How does a small protein grip a surface where greasy side chains sit among acidic ones? That is the problem at this site on acyl carrier protein from an unclassified Mesorhizobium. Burying hydrocarbon is generally favorable, but taking water away from a carboxylate is costly unless a polar partner replaces it.

The target sequence is: MAEKVVEPGKLNMFSNDDPRKIFLDEVKNIIGDNEICLDDNFFDVGGDSLIAAELQANLDKSNNWRSPQLDEIIEAATFGDLYERICIRNHPSK

The starting design, a helical minibinder of 87 residues, is: PSESRILAIEALAILSLPGGPSLEEVRVARELIDRIDDDYIREIVAKNIAFNAARRAGELSPEVLEILRELARRLSDSEEVRALLAN

The two are predicted to dock like this:
Amino acid sequence: MAEKVVEPGKLNMFSNDDPRKIFLDEVKNIIGDNEICLDDNFFDVGGDSLIAAELQANLDKSNNWRSPQLDEIIEAATFGDLYERICIRNHPSK
Amino acid sequence: PSESRILAIEALAILSLPGGPSLEEVRVARELIDRIDDDYIREIVAKNIAFNAARRAGELSPEVLEILRELARRLSDSEEVRALLAN
């Protein structure tokens, strides 16, 4: 879990077009922590009810995912799992 | 963290309790919310309350639901909050 693949060279596995990278960048920006990776748990990076509300309010900037619900944010084991729950892939709808 | 952030964290935690919130819990959350003076934080809390009131309308008693809707209106007059409450 704490094993991050956040070395600059390793991040090249995620292109700038990768919606997962875009999602993670938004999470980093909202939480204010550039060290967050997809394997991190919300509460382990200092998440609280207000930060969850901020993620819910601000993560709907993209057509690549729907707005998460608060329970989805707090129940996801990692940010990667949250992304997979909310992402829009072959079922584009609101 | 600022006082408004601490108040919001506590209020949102109370309002998110499983099986609740009860009338007593809503009244406690209201006292905390009434002390929030940061406009951004007020908007975030209002959106959250309005969103959950709409989602949980079938689960909450009419008295609790109306208090939640009033709390959201007191916090924010934004079009986004009004739209959420119209559900």

All structures and effects on binding here are computed rather than measured, resting on a prediction model's assessment of the interface. Each trial mutates the best binder so far, called the parent.

## Trial 1: Ile44Glu

What happens when Ile44Glu puts a charge on the binder's third helix?

Result: The mutation is predicted to weaken binding greatly. Ile44 rests against the target's Leu50, Ala53 and Glu54, whereas the variant cannot be placed reliably. A carboxylate probably suits neither the nonpolar neighbors nor the acidic one.

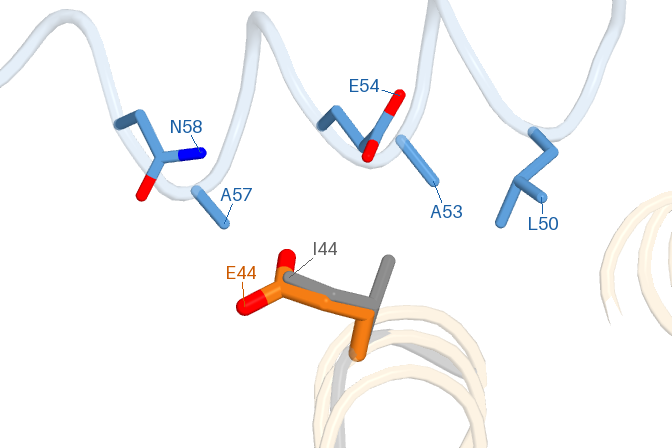
Ile44Glu overlaid on the parent's pose near target Leu50, Ala53 and Glu54, with the old side chain gray, the new one orange and target residues blue. Throughout, dashed lines are the polar contacts of just the one model drawn; the text follows the consensus of the predictions, so the two can differ.

## Trial 2: Ala13Tyr

How does the first helix respond to Ala13Tyr, which swaps a methyl for an aromatic side chain?

Result: It comes out ahead in the prediction and becomes the parent. Both residues only graze the target's Ser49, so these contacts do not explain the gain.

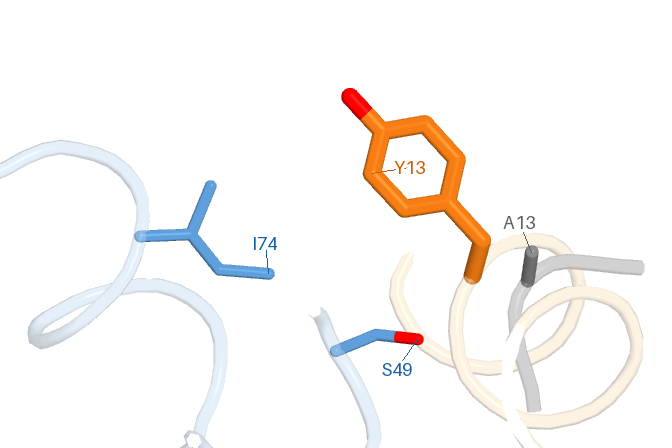
Ala13Tyr beside target Ser49 and Ile74.

## Trial 3: Ile9Tyr + Leu84His

What about rings on the first and fifth helices, through Ile9Tyr + Leu84His?

Result: Predicted binding is much weaker. Ile9 lies against the target's Asp48 and makes a backbone hydrogen bond with its Ser49, while Leu84 brushes its Asp60. The variant has no dependable pose, and this pair alone cannot show which mutation is responsible.

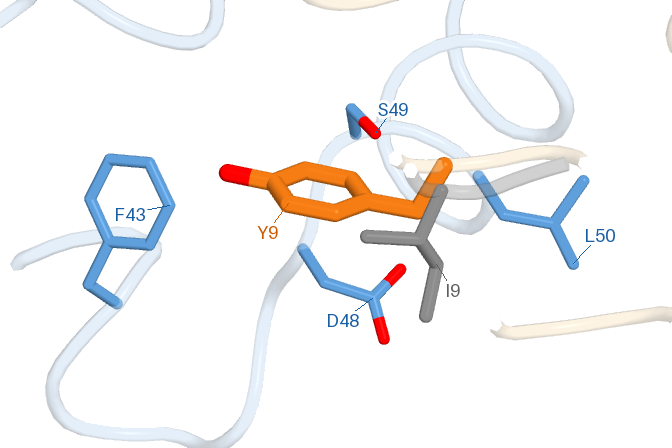
Ile9Tyr overlaid on the parent's pose near target Phe43, Asp48, Ser49 and Leu50.

## Trial 4: Leu12Tyr + Phe51Leu

What if Leu12Tyr + Phe51Leu adds a ring to the first helix and removes one from the third?

Result: The pair falls far behind in the prediction. In the parent, Leu12 meets target Ser49, Leu50 and Leu70, and Phe51 meets target Gln56, Ser67 and Gln69. The variant docks differently, with Tyr12 against target Gly9, Lys10 and Leu11, and Leu51 lacking a stable partner. Either mutation could drive the move.

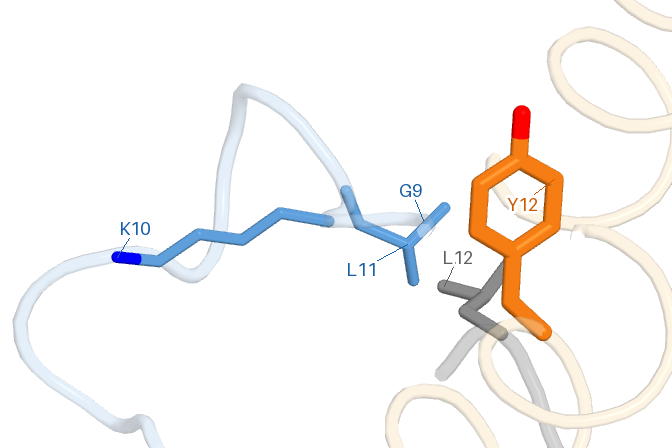
Leu12Tyr near target Gly9, Lys10 and Leu11, with the parent overlaid on the new pose.

## Trial 5: Phe51His

How does the smaller, more polar ring of Phe51His compare?

Result: Predicted binding is essentially unchanged, and the parent stays. His51 gives up the target's Ser67 and Gln69 but still touches its Gln56, now with a hydrogen bond. That bond may offset the lost packing.

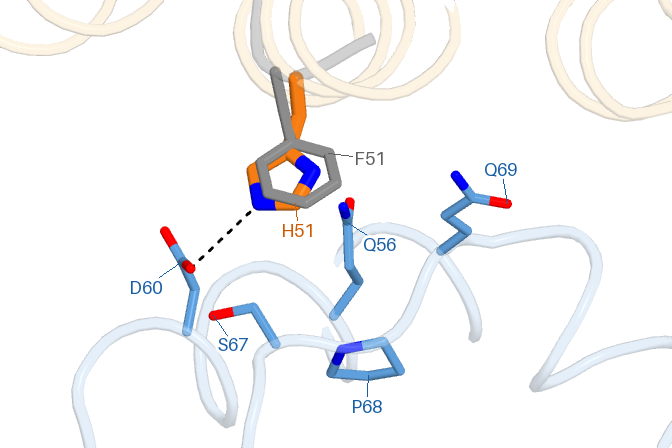
Phe51His beside target Gln56, Ser67 and Gln69.

## Trial 6: Leu84Arg

What does a positive charge on the fifth helix, from Leu84Arg, do?

Result: It is predicted to strengthen binding and is carried forward. Leucine only skims the target's Asp60, whereas arginine forms a salt bridge with it. The long, cationic side chain probably supplies both the reach and the charge this acid needs.

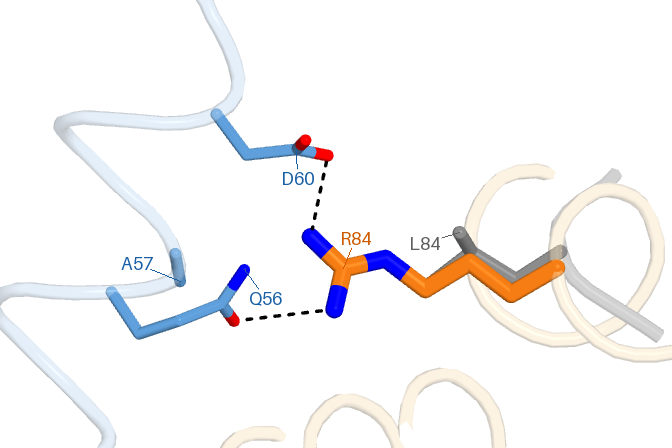
Leu84Arg beside target Gln56, Ala57 and Asp60.

## Trial 7: Arg5Lys

What follows when Arg5Lys exchanges one positive residue for another on the first helix?

Result: The variant comes out far behind in the prediction. Arg5 forms a salt bridge with target Asp48 and leans on target Leu50, but with lysine no convincing pose emerges. Charge alone seems insufficient, perhaps because arginine's flat guanidinium offers more hydrogen bonds and packing surface.

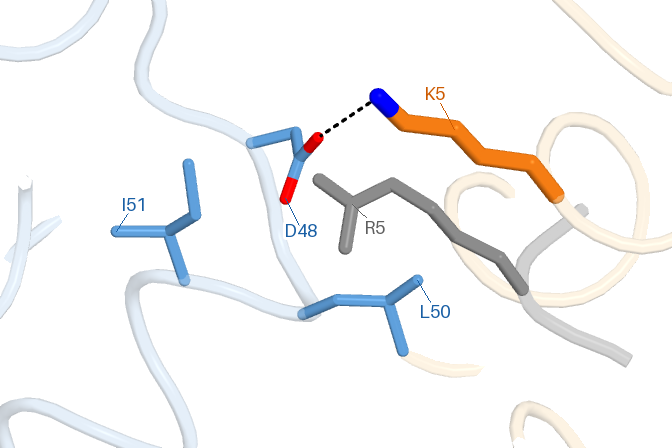
Arg5Lys beside target Asp48, Leu50 and Ile51.

## Trial 8: Phe51Tyr + Arg55Ser

How do two new hydroxyls on the third helix, from Phe51Tyr + Arg55Ser, fare?

Result: Together they are predicted to weaken binding. In this parent Phe51 touches target Gln56, Ser67, Pro68 and Gln69, and Tyr51 keeps only the glutamines. Binder residue 55 hardly reaches Gln69 in either form.

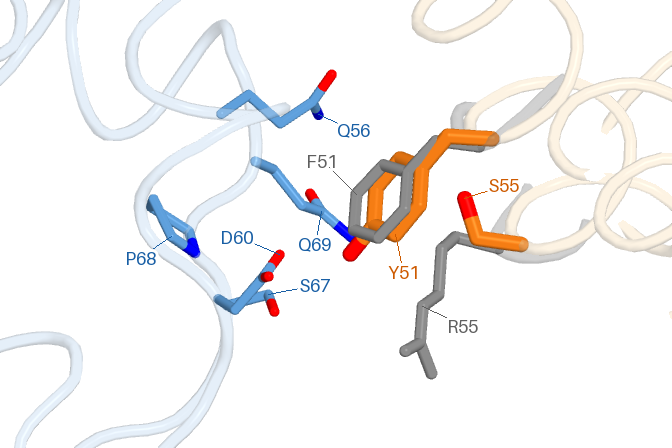
Phe51Tyr + Arg55Ser beside target Gln56, Ser67, Pro68 and Gln69.

## Trial 9: Phe51Tyr

And what does Phe51Tyr do by itself?

Result: Predicted binding weakens sharply. The ring again loses target Ser67 and Pro68. Histidine shed contacts without penalty, so the trouble may lie in accommodating tyrosine's added hydroxyl. The milder loss in trial 8 suggests that Arg55Ser softens the damage.

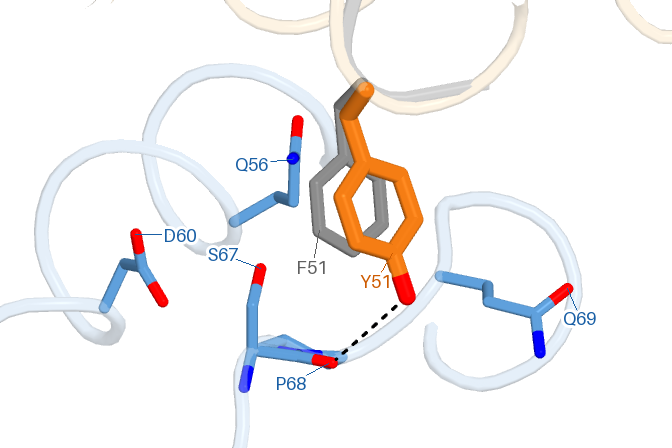
Phe51Tyr beside target Gln56, Ser67, Pro68 and Gln69.

## Trial 10: Leu17Glu + Phe51Tyr

What happens when an acid in a binder loop joins that tyrosine, in Leu17Glu + Phe51Tyr?

Result: This combination lands far behind in the prediction. Binder residue 17 has no lasting target contact before or after, and Tyr51 again keeps only the glutamines. Binder Asn48 gains a hydrogen bond to target Gln56, but binder Tyr40 stops packing against target Glu54, and Arg84 loses its salt bridge.

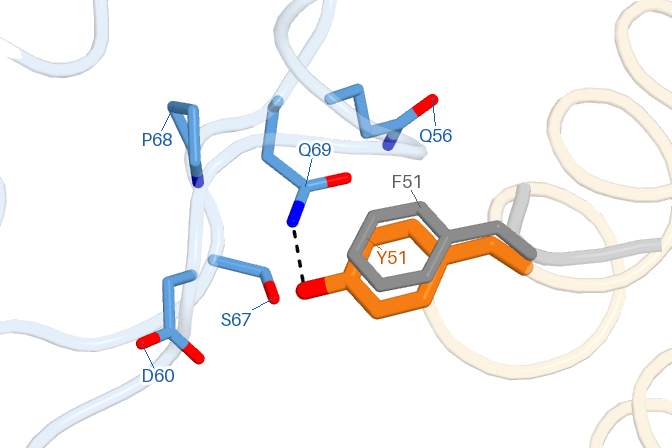
Phe51Tyr from this pair, with target Gln56, Asp60, Ser67, Pro68 and Gln69.

## Trial 11: Leu17Glu

Where does Leu17Glu stand alone?

Result: It comes out behind in the prediction. Neither side chain holds the target steadily, yet the bridge from binder Arg84 to target Asp60 disappears again. The effect appears indirect, by a route the contacts do not reveal.

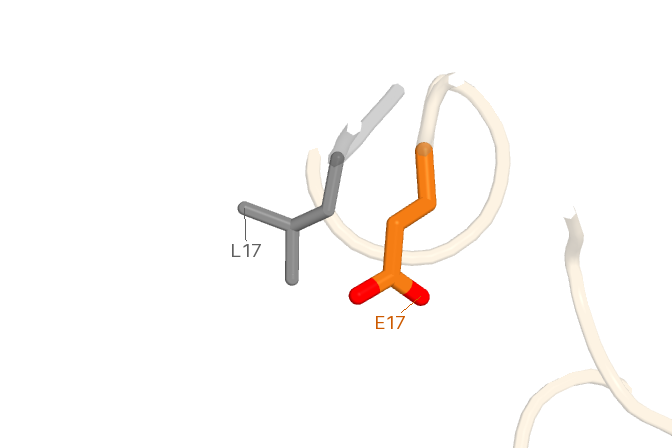
Leu17Glu, with no target residue close enough to draw.

## Trial 12: Ala8Arg + Tyr40Arg

How does this acidic site receive Ala8Arg + Tyr40Arg, on the first and third helices?

Result: The pair is predicted to weaken binding severely. Ala8 sits against target Leu50, and Tyr40 both touches and hydrogen-bonds to target Glu54. The variant finds no reliable placement. Crowding at position 8 or loss of the tyrosine could each outweigh the added attraction.

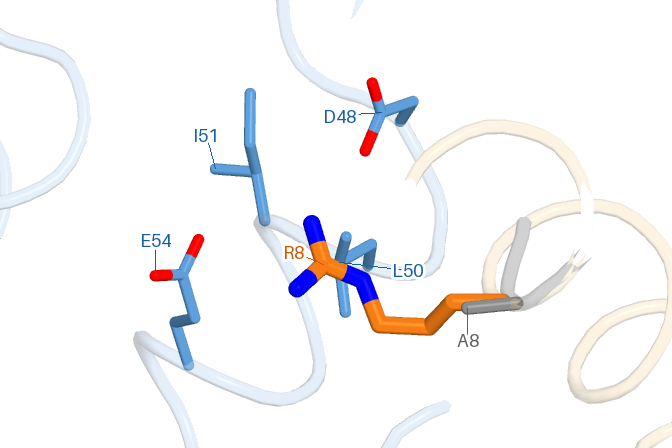
Ala8Arg overlaid on the parent's pose near target Asp48, Leu50, Ile51 and Glu54.

## Trial 13: Tyr13Ala + Phe51Tyr

What if Tyr13Ala + Phe51Tyr takes a tyrosine from the first helix and gives one to the third?

Result: The prediction puts it far behind. Tyr13, which in this parent contacts target Phe43, Ser49 and Ile74, gives way to an alanine that just grazes Ser49. Tyr51 loses the same partners as before, while binder Asn48 gains a hydrogen bond to target Gln56. Because Phe51Tyr alone is so costly, alanine's share is unclear.

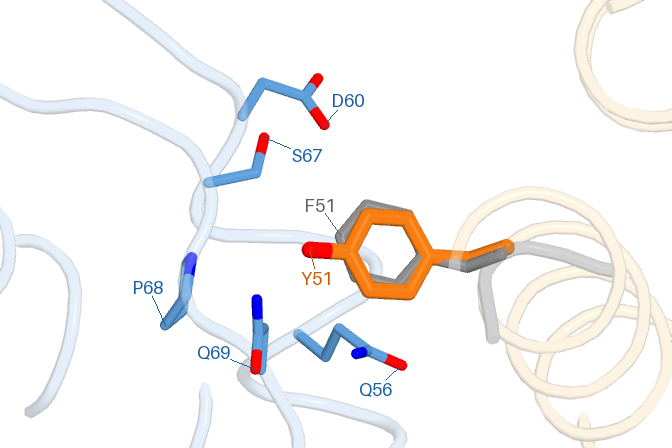
Phe51Tyr in this variant, near target Gln56, Ser67, Pro68 and Gln69.

## Trial 14: Ile9Tyr

What does Ile9Tyr do without a companion mutation?

Result: A large loss of binding is predicted. Isoleucine's contacts with target Asp48 and Ser49 give way to an uncertain pose. The ring is probably too bulky for such a close approach, which could also account for trial 3.

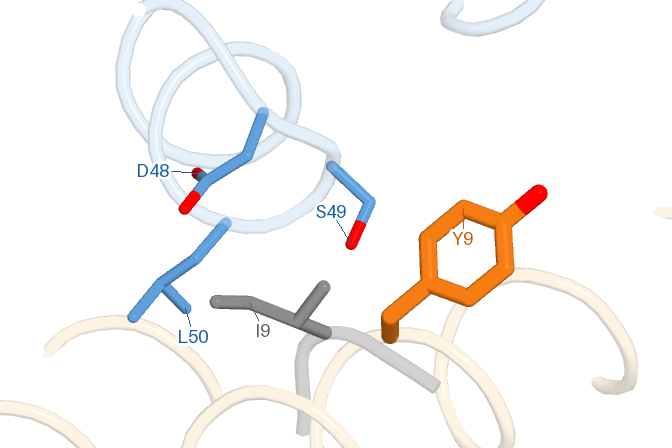
Ile9Tyr overlaid on the parent's pose near target Asp48, Ser49 and Leu50.

## Trial 15: Ile9Val + Arg55Ser

How does shortening two side chains with Ile9Val + Arg55Ser play out?

Result: The pair is predicted to strengthen binding and becomes the parent. Val9 preserves the contact with target Asp48 and the backbone hydrogen bond to target Ser49. Ser55 hydrogen-bonds to target Gln69, which arginine only brushed, and binder Ser16 now meets target Leu70. Smaller residues may allow closer seating, though neither mutation is tested alone.

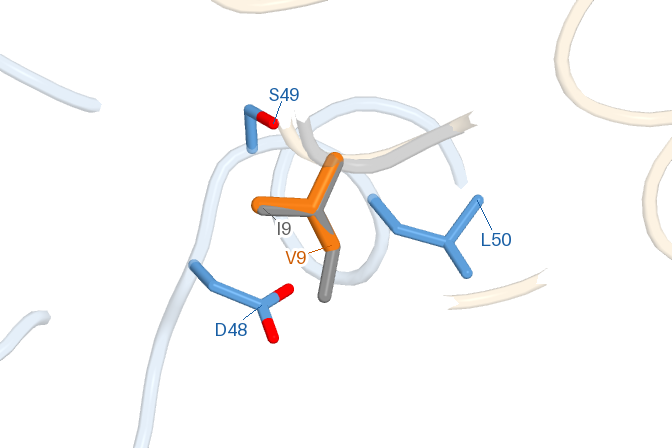
Ile9Val beside target Asp48, Ser49 and Leu50.

## Trial 16: Leu17Glu + Glu25Ala

What if Leu17Glu + Glu25Ala adds an acid to the loop and removes one from the second helix?

Result: The variant comes out ahead in the prediction, and both mutations are kept. Glu17 now grazes target Asp71, while binder residue 25 has no regular partner in either form. Elsewhere, Leu12 gains target Leu70, and Tyr13 gains target Phe43 and Asp48. Preserving net charge may explain the contrast with trial 11, but the parent also differs, so the cause remains open.

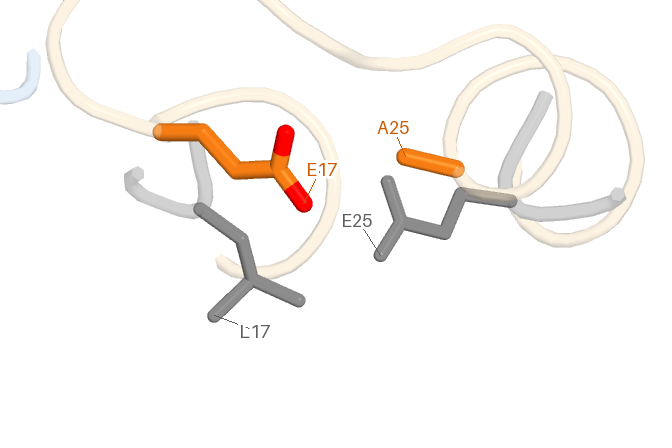
Leu17Glu + Glu25Ala, with no target residue close enough to draw.

## What the target wants

The best design carries Ile9Val + Ala13Tyr + Leu17Glu + Glu25Ala + Arg55Ser + Leu84Arg. It comes out far ahead of the start in the prediction, with a confidently modelled interface.

Its sequence is: PSESRILAVEALYILSEPGGPSLEAVRVARELIDRIDDDYIREIVAKNIAFNAASRAGELSPEVLEILRELARRLSDSEEVRARLAN

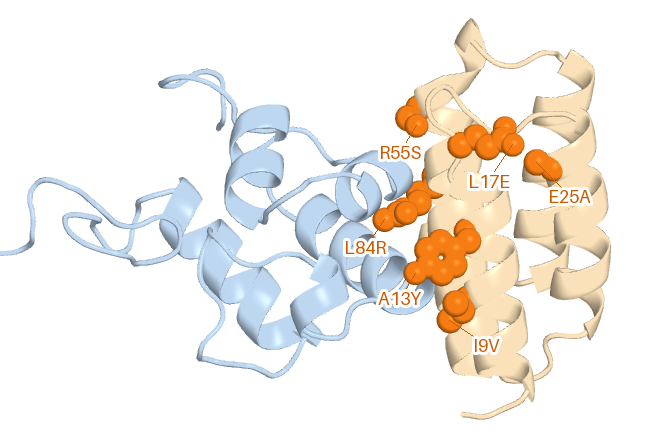
The final complex, with the target pale blue, the binder pale orange and side chains that differ from the start as orange spheres.

The predictions favor a nonpolar center, with binder Ala8, Leu12, Ile41 and Ile44 around target Leu50, and a compact branched residue at position 9 beside target Asp48 and Ser49. Rings extend the interface: binder Tyr13 against target Phe43 and Ile74, Tyr40 against target Glu54, and Phe51 against target Gln56 and Ser67 to Gln69. Histidine does about as well at 51.

For polar contacts, they favor arginines at binder positions 5 and 84, facing target Asp48 and Asp60. In the final model, binder Arg56 also pairs with target Asp71, and Ser55 hydrogen-bonds to target Gln69.

On the binder, the predictions argue against glutamate at 44, lysine at 5, tyrosine at 9 or 51, and glutamate at 17 introduced alone. Leu12Tyr + Phe51Leu and Ala8Arg + Tyr40Arg are disfavored as pairs. Even on this acidic surface, positive charge appears to help only where the side chain's shape and position also fit.